Researcher: Which surface of the target does this nanobody cover?

Modeller: A mostly helical patch near the end of the sequence, where hydrophobic side chains lie among charged ones. The target is a tetrapod DHHA2 domain-containing protein, possibly just one domain of it. Every structure and binding outcome here is computed, not measured.

Researcher: The target sequence is: MEEFLQRAKSKLNRSKRLEKVHVVIGHKSCDLDSLISAFTYAYFLDKVSPPGVLCLPVLNIPRTEFNYFTETRFILEELNISESFHIFRDEINLHQLNNEGKLSLTLVGSNVLASEDKTLESAVVKVINPVEQGDAGFEFRESLSSLVVKEILQEAPELITEQLAHLLRGER

The starting nanobody is: QVQLVESGGGLVQAGGSLRLSCAASGSSSKINVMGWYRQAPGKQRELVAAIISDVLIIYADSVKGRFTLSRDNAKNTVYLQMNSLKPEDTAVYYCNVKSNTSYWGQGTQVTVSS

Structure prediction before any mutation:
Amino acid sequence: MEEFLQRAKSKLNRSKRLEKVHVVIGHKSCDLDSLISAFTYAYFLDKVSPPGVLCLPVLNIPRTEFNYFTETRFILEELNISESFHIFRDEINLHQLNNEGKLSLTLVGSNVLASEDKTLESAVVKVINPVEQGDAGFEFRESLSSLVVKEILQEAPELITEQLAHLLRGER
Amino acid sequence: QVQLVESGGGLVQAGGSLRLSCAASGSSSKINVMGWYRQAPGKQRELVAAIISDVLIIYADSVKGRFTLSRDNAKNTVYLQMNSLKPEDTAVYYCNVKSNTSYWGQGTQVTVSS
Repeated sequence: MEEFLQRAKSKLNRSKRLEKVHVVIGHKSCDLDSLISAFTYAYFLDKVSPPGVLCLPVLNIPRTEFNYFTETRFILEELNISESFHIFRDEINLHQLNNEGKLSLTLVGSNVLASEDKTLESAVVKVINPVEQGDAGFEFRESLSSLVVKEILQEAPELITEQLAHLLRGER
Repeated sequence: QVQLVESGGGLVQAGGSLRLSCAASGSSSKINVMGWYRQAPGKQRELVAAIISDVLIIYADSVKGRFTLSRDNAKNTVYLQMNSLKPEDTAVYYCNVKSNTSYWGQGTQVTVSS
């Protein structure tokens, strides 16, 4: 996971000519399940996408706002996911990528984009969100990580390594 | 190095129940994934259920609410309780265990008659 995130961020910062970028956007709440699901799905896409497609997760908040997510930050460091390799919403120009026809978006944990990003809806190719996420507010919905892992187990089960299994545990 | 012993398959009428078990044995690395896949004639093998790191249990949509996966960590054994069986559940069921590498059982036939 960490090596993937490091390579993805390095490619984003160094590339003069990105042909295709597939961004996985997490939920604005930055809860652990949403973030791990976004990181995991971007990792899966990196392994199954054609050559020349840059796959990366984006935390759907400005970097400075992540300072308020103390518990999530602590747990990610315990899981060896360094904050230095994270990409925040304010660190990537999604509108420019979309205007150039290079952007594909996957939404994790939300069916909608923020109002300032509404024009990016044309780039959305997938939404990963529990089907029963309605107005009811019940806790009986399938988790985001379960949806992501189910797709990996069906399409590329070899990707469930010891490290990935540990991340999906989401503990301490 | 890991050996898998599967049991519990057979014939059952629609609405009936079966329990599959798969015991993993051998000196090995930590087992991270244990689960079941199934393959019906002329179809691709599909996920049925898996448990990851003893915490995350995944079910295929077609079996949710009818099948229950459980694990005995002391015995490295996974159980699949199959209730309310339907003819479309007829397949060969394969145990899958993943540690440093992936191991597959020989398969057990489950046949559900109408």

Numbering runs sequentially along each chain, with no antibody scheme. How do the two meet?

Modeller: In the model, the binder's Ile52 and Ile58 in CDR2 rest against target Val149, with Ile58 also reaching Ser146, Lys150 and Leu153. In CDR1, Asn32 meets target Glu162 and Val33 meets Ile160. From the framework, Leu47 lies against target Leu153 and Gln154, Tyr37 hydrogen-bonds to the Leu153 backbone, and Asp61 and Lys64 form salt bridges with Lys150 and Glu142, respectively.

Researcher: Take that design as the reference, to be replaced whenever a mutant beats it. Is Asn100Phe, in the binder's CDR3, an improvement?

Modeller: No, it's predicted to be a big step backward. Asn100 has no steady contact with the target, yet with phenylalanine the binder cannot be placed reliably. The contacts don't explain the loss.

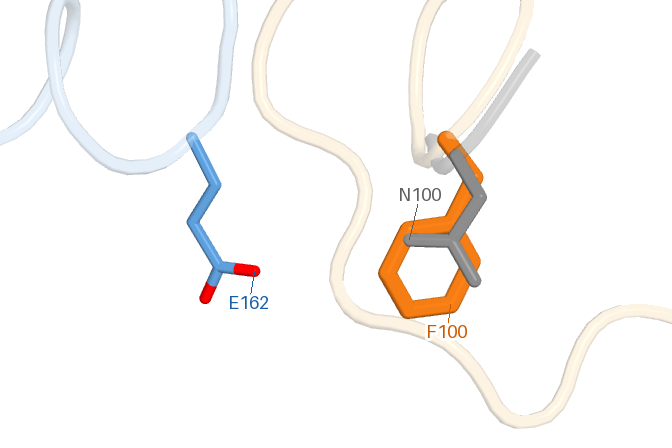
Asn100Phe near target Glu162, with the old side chain gray, the new one orange and target residues blue. The close-ups each come from a single predicted structure, whose polar contacts are dashed; the discussion ignores those that don't recur across predictions.

Researcher: Imagine a version differing only by Ile58Tyr. How would its affinity compare?

Modeller: Predicted affinity is far lower. Ile58 sits against several residues of a target helix, and the mutant has no dependable binding position. A long ring with a hydroxyl probably doesn't fit where the compact, branched side chain does.

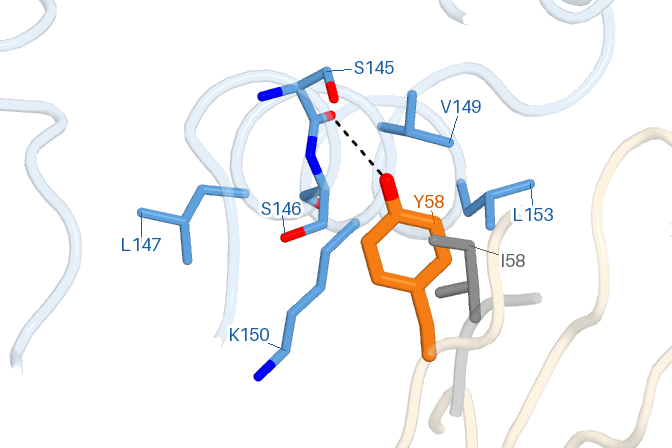
Ile58Tyr with target Ser146, Val149, Lys150 and Leu153.

Researcher: Does Ile52Tyr leave affinity intact?

Modeller: No, computed affinity drops sharply. Ile52 makes a hydrophobic contact with target Val149, whereas the tyrosine version finds no clear docking arrangement. I suspect the ring is too bulky for the space.

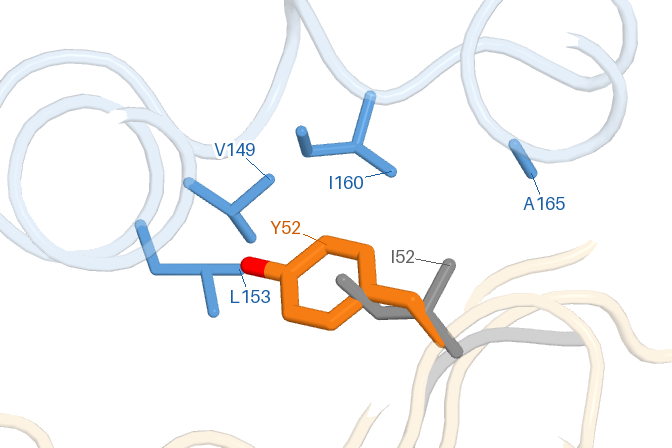
Ile52Tyr laid onto the earlier design's pose, with target Val149, Leu153, Ile160 and Ala165.

Researcher: Does Ser53Gln/Leu56Phe, both in CDR2, tend to improve or spoil binding?

Modeller: It's predicted to spoil it. Ser53 grazes target Ala165 and Arg169, and Leu56 grazes Ser146, Val149 and Leu168. With both enlarged, the placement becomes uncertain. Crowding is plausible, but I can't assign it to either swap.

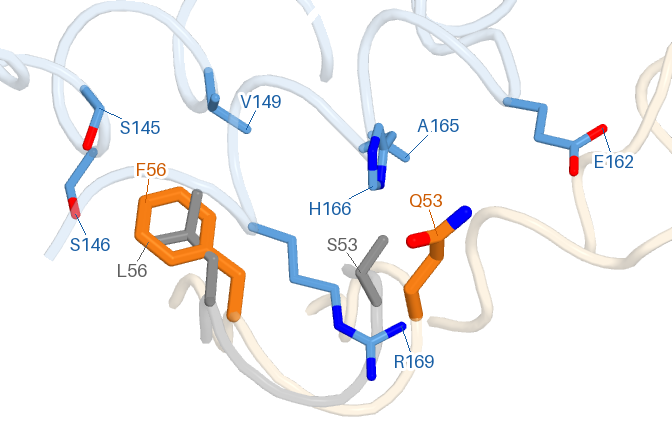
Ser53Gln/Leu56Phe with target Ser146, Val149, Ala165 and Arg169.

Researcher: Is Asn32Arg/Tyr59Trp better than the reference?

Modeller: No, it's modelled as much worse. Asn32 lies against target Glu162, and Tyr59 only brushes Lys150. Arginine could in principle pair with the glutamate, but no reliable complex emerges to support that, and either swap could be responsible.

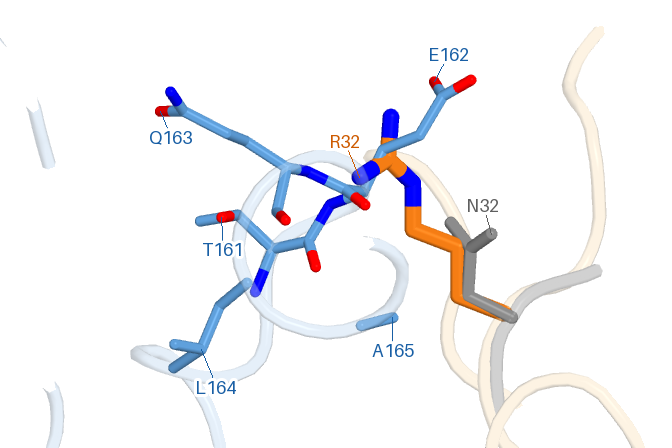
Asn32Arg laid onto the earlier design's pose, with target Thr161, Glu162 and Ala165.

Researcher: How would Asn32Arg/Leu56Thr compare?

Modeller: Expected affinity is far lower, again without a settled arrangement. Threonine shortens the side chain near target Val149 and Leu168 and makes it more polar. Both arginine mutants fare poorly, which casts suspicion on Arg32, although each carries another swap.

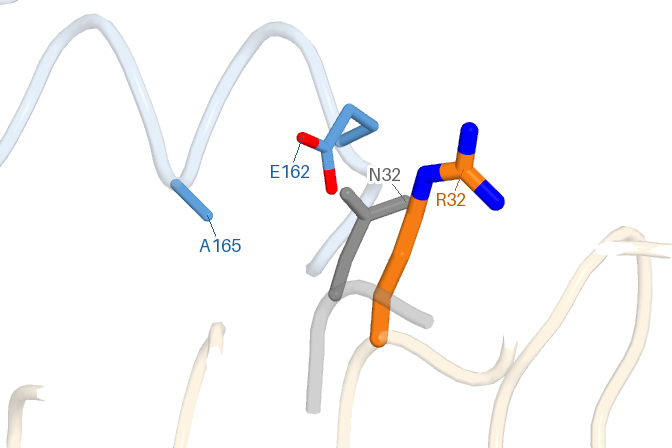
Asn32Arg with target Glu162 and Ala165.

Researcher: Does affinity survive Leu56Pro/Tyr59Ser?

Modeller: No, it falls steeply in the prediction. The original residues touch the target only lightly, yet the mutant's position is unresolved. Proline restricts the backbone and serine removes a large ring, so a change in CDR2's shape is one possible cause.

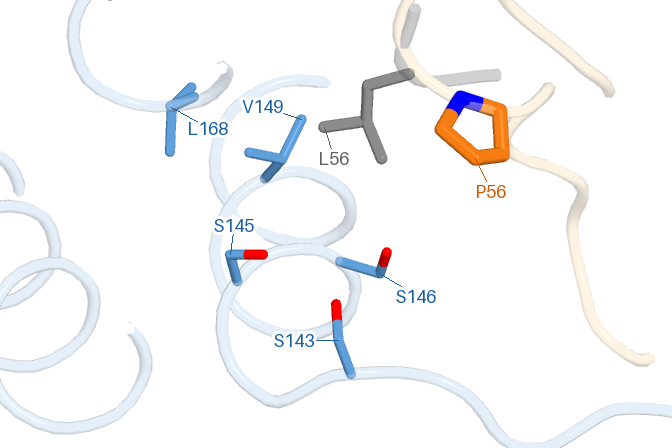
Leu56Pro with target Ser145, Ser146, Val149 and Leu168.

Researcher: Does Leu56Ala alone help or harm?

Modeller: It harms predicted binding, though less severely than that pair. Alanine cannot reach as far toward target Val149 and Leu168, and the docking becomes doubtful. This single swap suggests that leucine's light contacts matter.

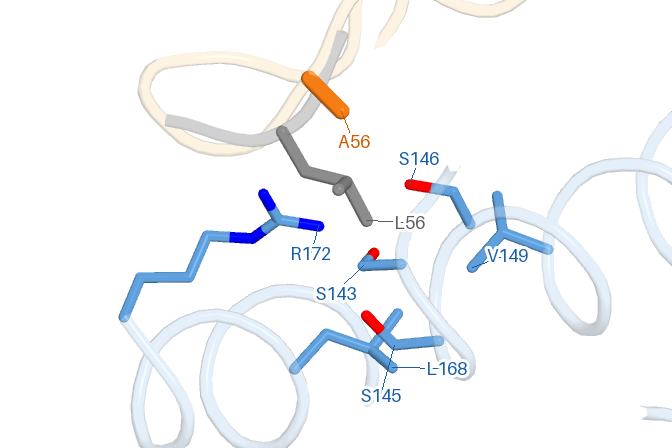
Leu56Ala with target Ser145, Ser146, Val149 and Leu168.

Researcher: Is Tyr59Asn an improvement?

Modeller: No, it's predicted to be on par. Asparagine brushes target Lys150 just as tyrosine does, so the ring seems dispensable. The starting design remains the reference.

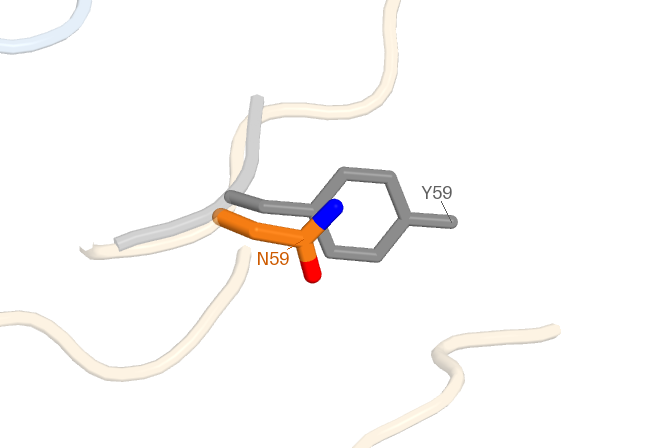
Tyr59Asn, with no target residue close enough to be drawn.

Researcher: Imagine Asn32Leu/Ile52Leu. Where would its affinity stand?

Modeller: Far higher, by prediction, and this mutant becomes the reference. Leu32 keeps the contact with target Glu162 and adds Thr161, while Leu52 still rests on Val149. Elsewhere, binder Leu56 now meets target Ser145, and the Tyr59 backbone hydrogen-bonds to Lys150. Leucine may suit the nonpolar parts of the threonine and glutamate, and CDR2 seems to sit more closely, but I can't divide the credit between the swaps.

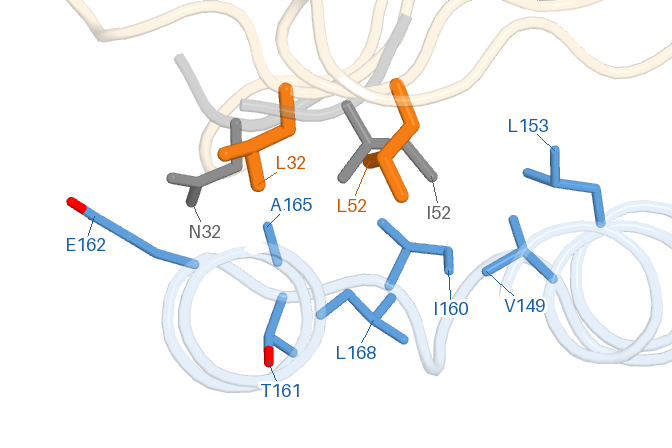
Asn32Leu/Ile52Leu with target Val149, Ile160, Thr161 and Glu162.

Researcher: With both leucines carried forward, does Val33Met/Leu52Gly preserve affinity?

Modeller: No, modelled affinity drops a long way. Met33 presses against target Leu153 and Ile160, which valine only skims in the reference, but Gly52 loses the hold on Val149. Binder Val55 also loses its contact with Arg169, and Leu56 its contact with Ser145. Removing the side chain at 52 probably loosens CDR2, though methionine may contribute.

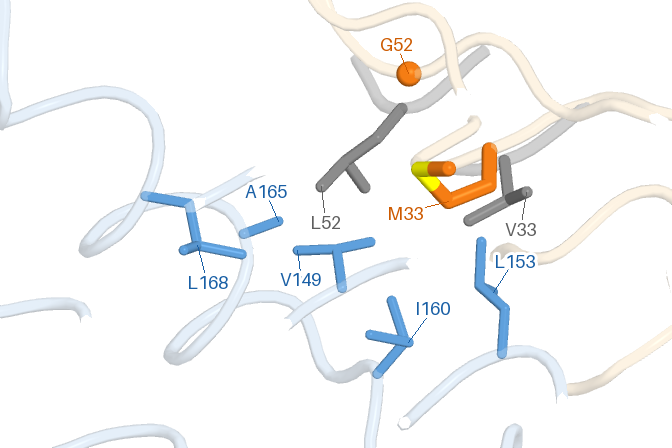
Val33Met/Leu52Gly with target Val149, Leu153 and Ile160.

Researcher: Does Leu32Tyr improve or spoil binding?

Modeller: It's expected to spoil it. Tyrosine keeps target Thr161 and Glu162, adds Ala165 and hydrogen-bonds to the Glu162 backbone. However, the binder's Leu56 contact with Ser145 and its Tyr59 backbone bond to Lys150 both disappear. The ring may shift the binder, gaining locally at CDR2's expense.

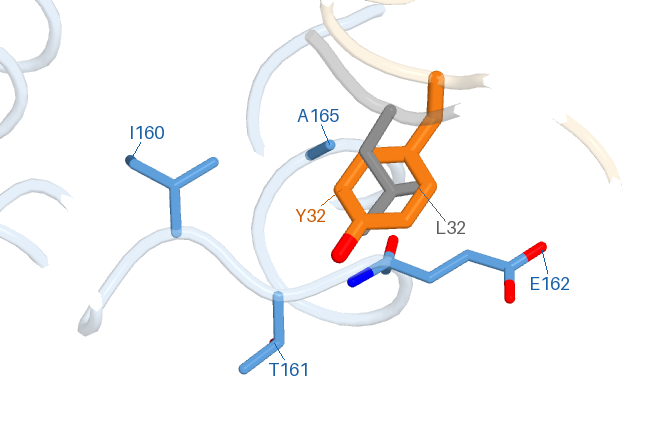
Leu32Tyr with target Thr161, Glu162 and Ala165.

Researcher: Does Leu32Ile/Leu52Gly beat the reference?

Modeller: No, it's a large step backward in the prediction. The leucines lie against target Thr161, Glu162 and Val149, and without them no trustworthy arrangement appears. Gly52 is common to this mutant and the earlier poor one, so it is the likelier cause, but isoleucine isn't cleared.

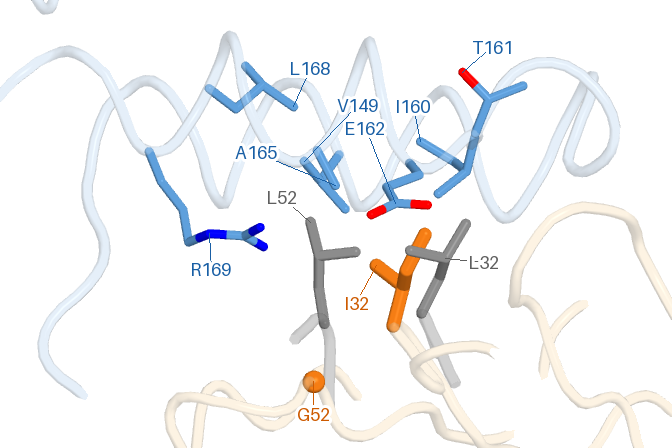
Leu32Ile/Leu52Gly with target Val149, Thr161 and Glu162.

Researcher: How would a version with Leu56Met compare?

Modeller: It has higher predicted affinity and becomes the reference. Methionine touches the same target residues as leucine, Ser145, Ser146 and Val149, so the contacts alone don't explain the gain. Its long, flexible, unbranched chain may follow the helix surface better.

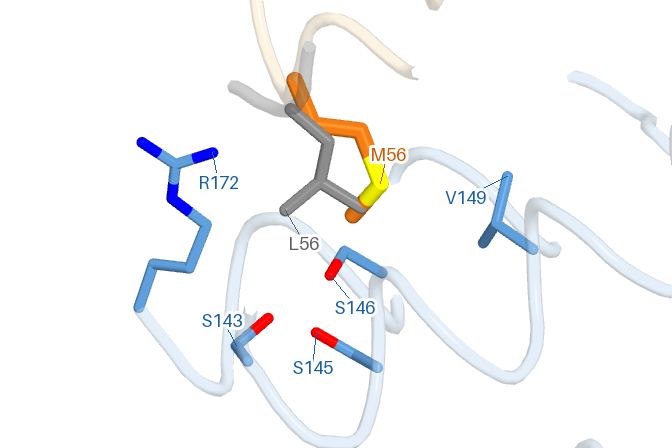
Leu56Met with target Ser145, Ser146 and Val149.

Researcher: With Met56 kept, does Leu32Phe/Ala50Asp leave affinity intact?

Modeller: No, computed affinity falls heavily. Phe32 meets target Ile160, Thr161 and Glu162, as leucine does in this reference. In CDR2, Asp50 presses on target Leu153, which alanine only grazes. Binder Leu52 gains Ile160 and Lys98 gains Pro157, while Val33 loses Ile160. Putting a charge against leucine is probably costly, but the ring at 32 may share the blame.

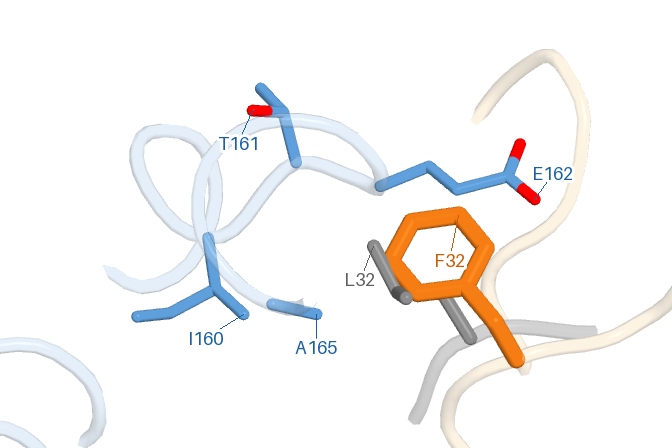
Leu32Phe with target Ile160, Thr161, Glu162 and Ala165.

Researcher: Does Leu52Asp help or hurt?

Modeller: It hurts badly, according to the prediction. In this reference Leu52 lightly touches target Val149, Ile160, Ala165 and Leu168, all nonpolar. With aspartate the binder has no reliable placement, presumably because those neighbours cannot compensate a charge for losing its surrounding water.

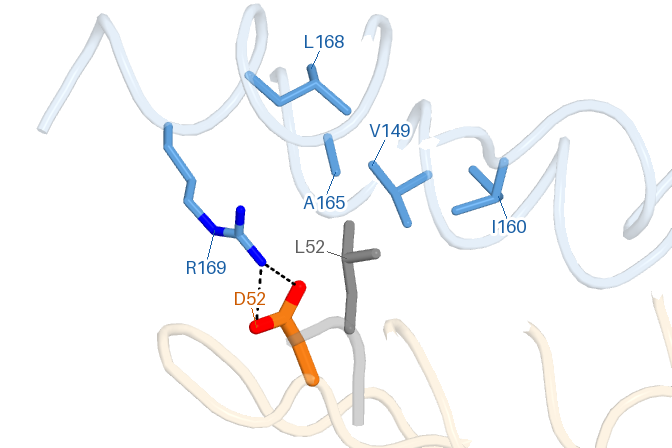
Leu52Asp with target Val149, Ile160, Ala165 and Leu168.

Researcher: Is Ile58Trp/Tyr59Trp an improvement?

Modeller: No, it's predicted to be far worse. Ile58 fits against target Ser146, Val149, Lys150 and Leu153, while Tyr59 skims Glu142 and Lys150. The mutant's docking is uncertain. Excess bulk at 58 would agree with the tyrosine result there, though Trp59 is never seen alone.

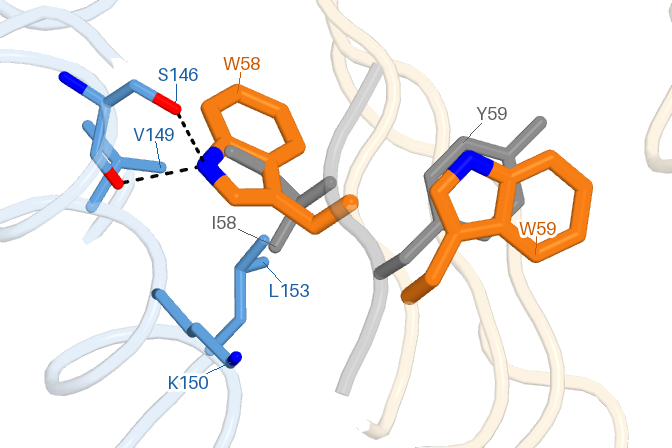
Ile58Trp/Tyr59Trp with target Ser146, Val149, Lys150 and Leu153.

Researcher: Which design comes out best overall?

Modeller: The one carrying Asn32Leu/Ile52Leu/Leu56Met, with a confidently modelled interface and far better predicted binding than the start. Its sequence is: QVQLVESGGGLVQAGGSLRLSCAASGSSSKILVMGWYRQAPGKQRELVAAILSDVMIIYADSVKGRFTLSRDNAKNTVYLQMNSLKPEDTAVYYCNVKSNTSYWGQGTQVTVSS

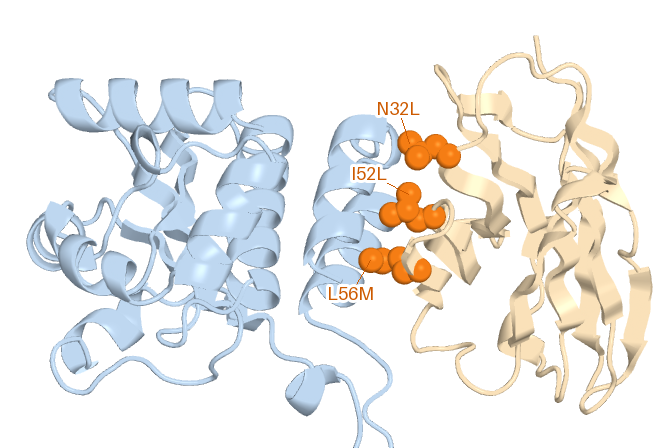
The final complex, with the target pale blue, the binder pale orange and side chains that differ from the start as orange spheres.

Researcher: So what does this target want from a binder?

Modeller: The predictions favor medium-sized, nonpolar side chains over the patch around target Val149, Leu153 and Ile160. On the binder, that means isoleucine at 58, methionine at 56, and leucines at 52 and 32, the latter lying along target Ile160, Thr161 and Glu162. Val33, Leu47 and Val55 extend the cover, and Tyr37 bonds to the target's Leu153 backbone.

Polar partners complete the final model. Binder Lys30, initially near the like-charged Arg169, pairs with target Glu162, while Ser53 and Asp54 engage Arg169. Asp61 pairs with target Lys150 and Lys64 with Glu142, although these charged pairs are never tested by a swap.

The predictions disfavor tyrosine at 32, 52 or 58, aspartate at 52, alanine at 56 and phenylalanine at 100. Glycine at 52, aspartate at 50 and arginine at 32 are suspect, but appear only alongside other swaps. Position 59 tolerates asparagine. Overall, the models favor a close aliphatic fit, and added contacts from a larger side chain can come at the cost of others across the interface.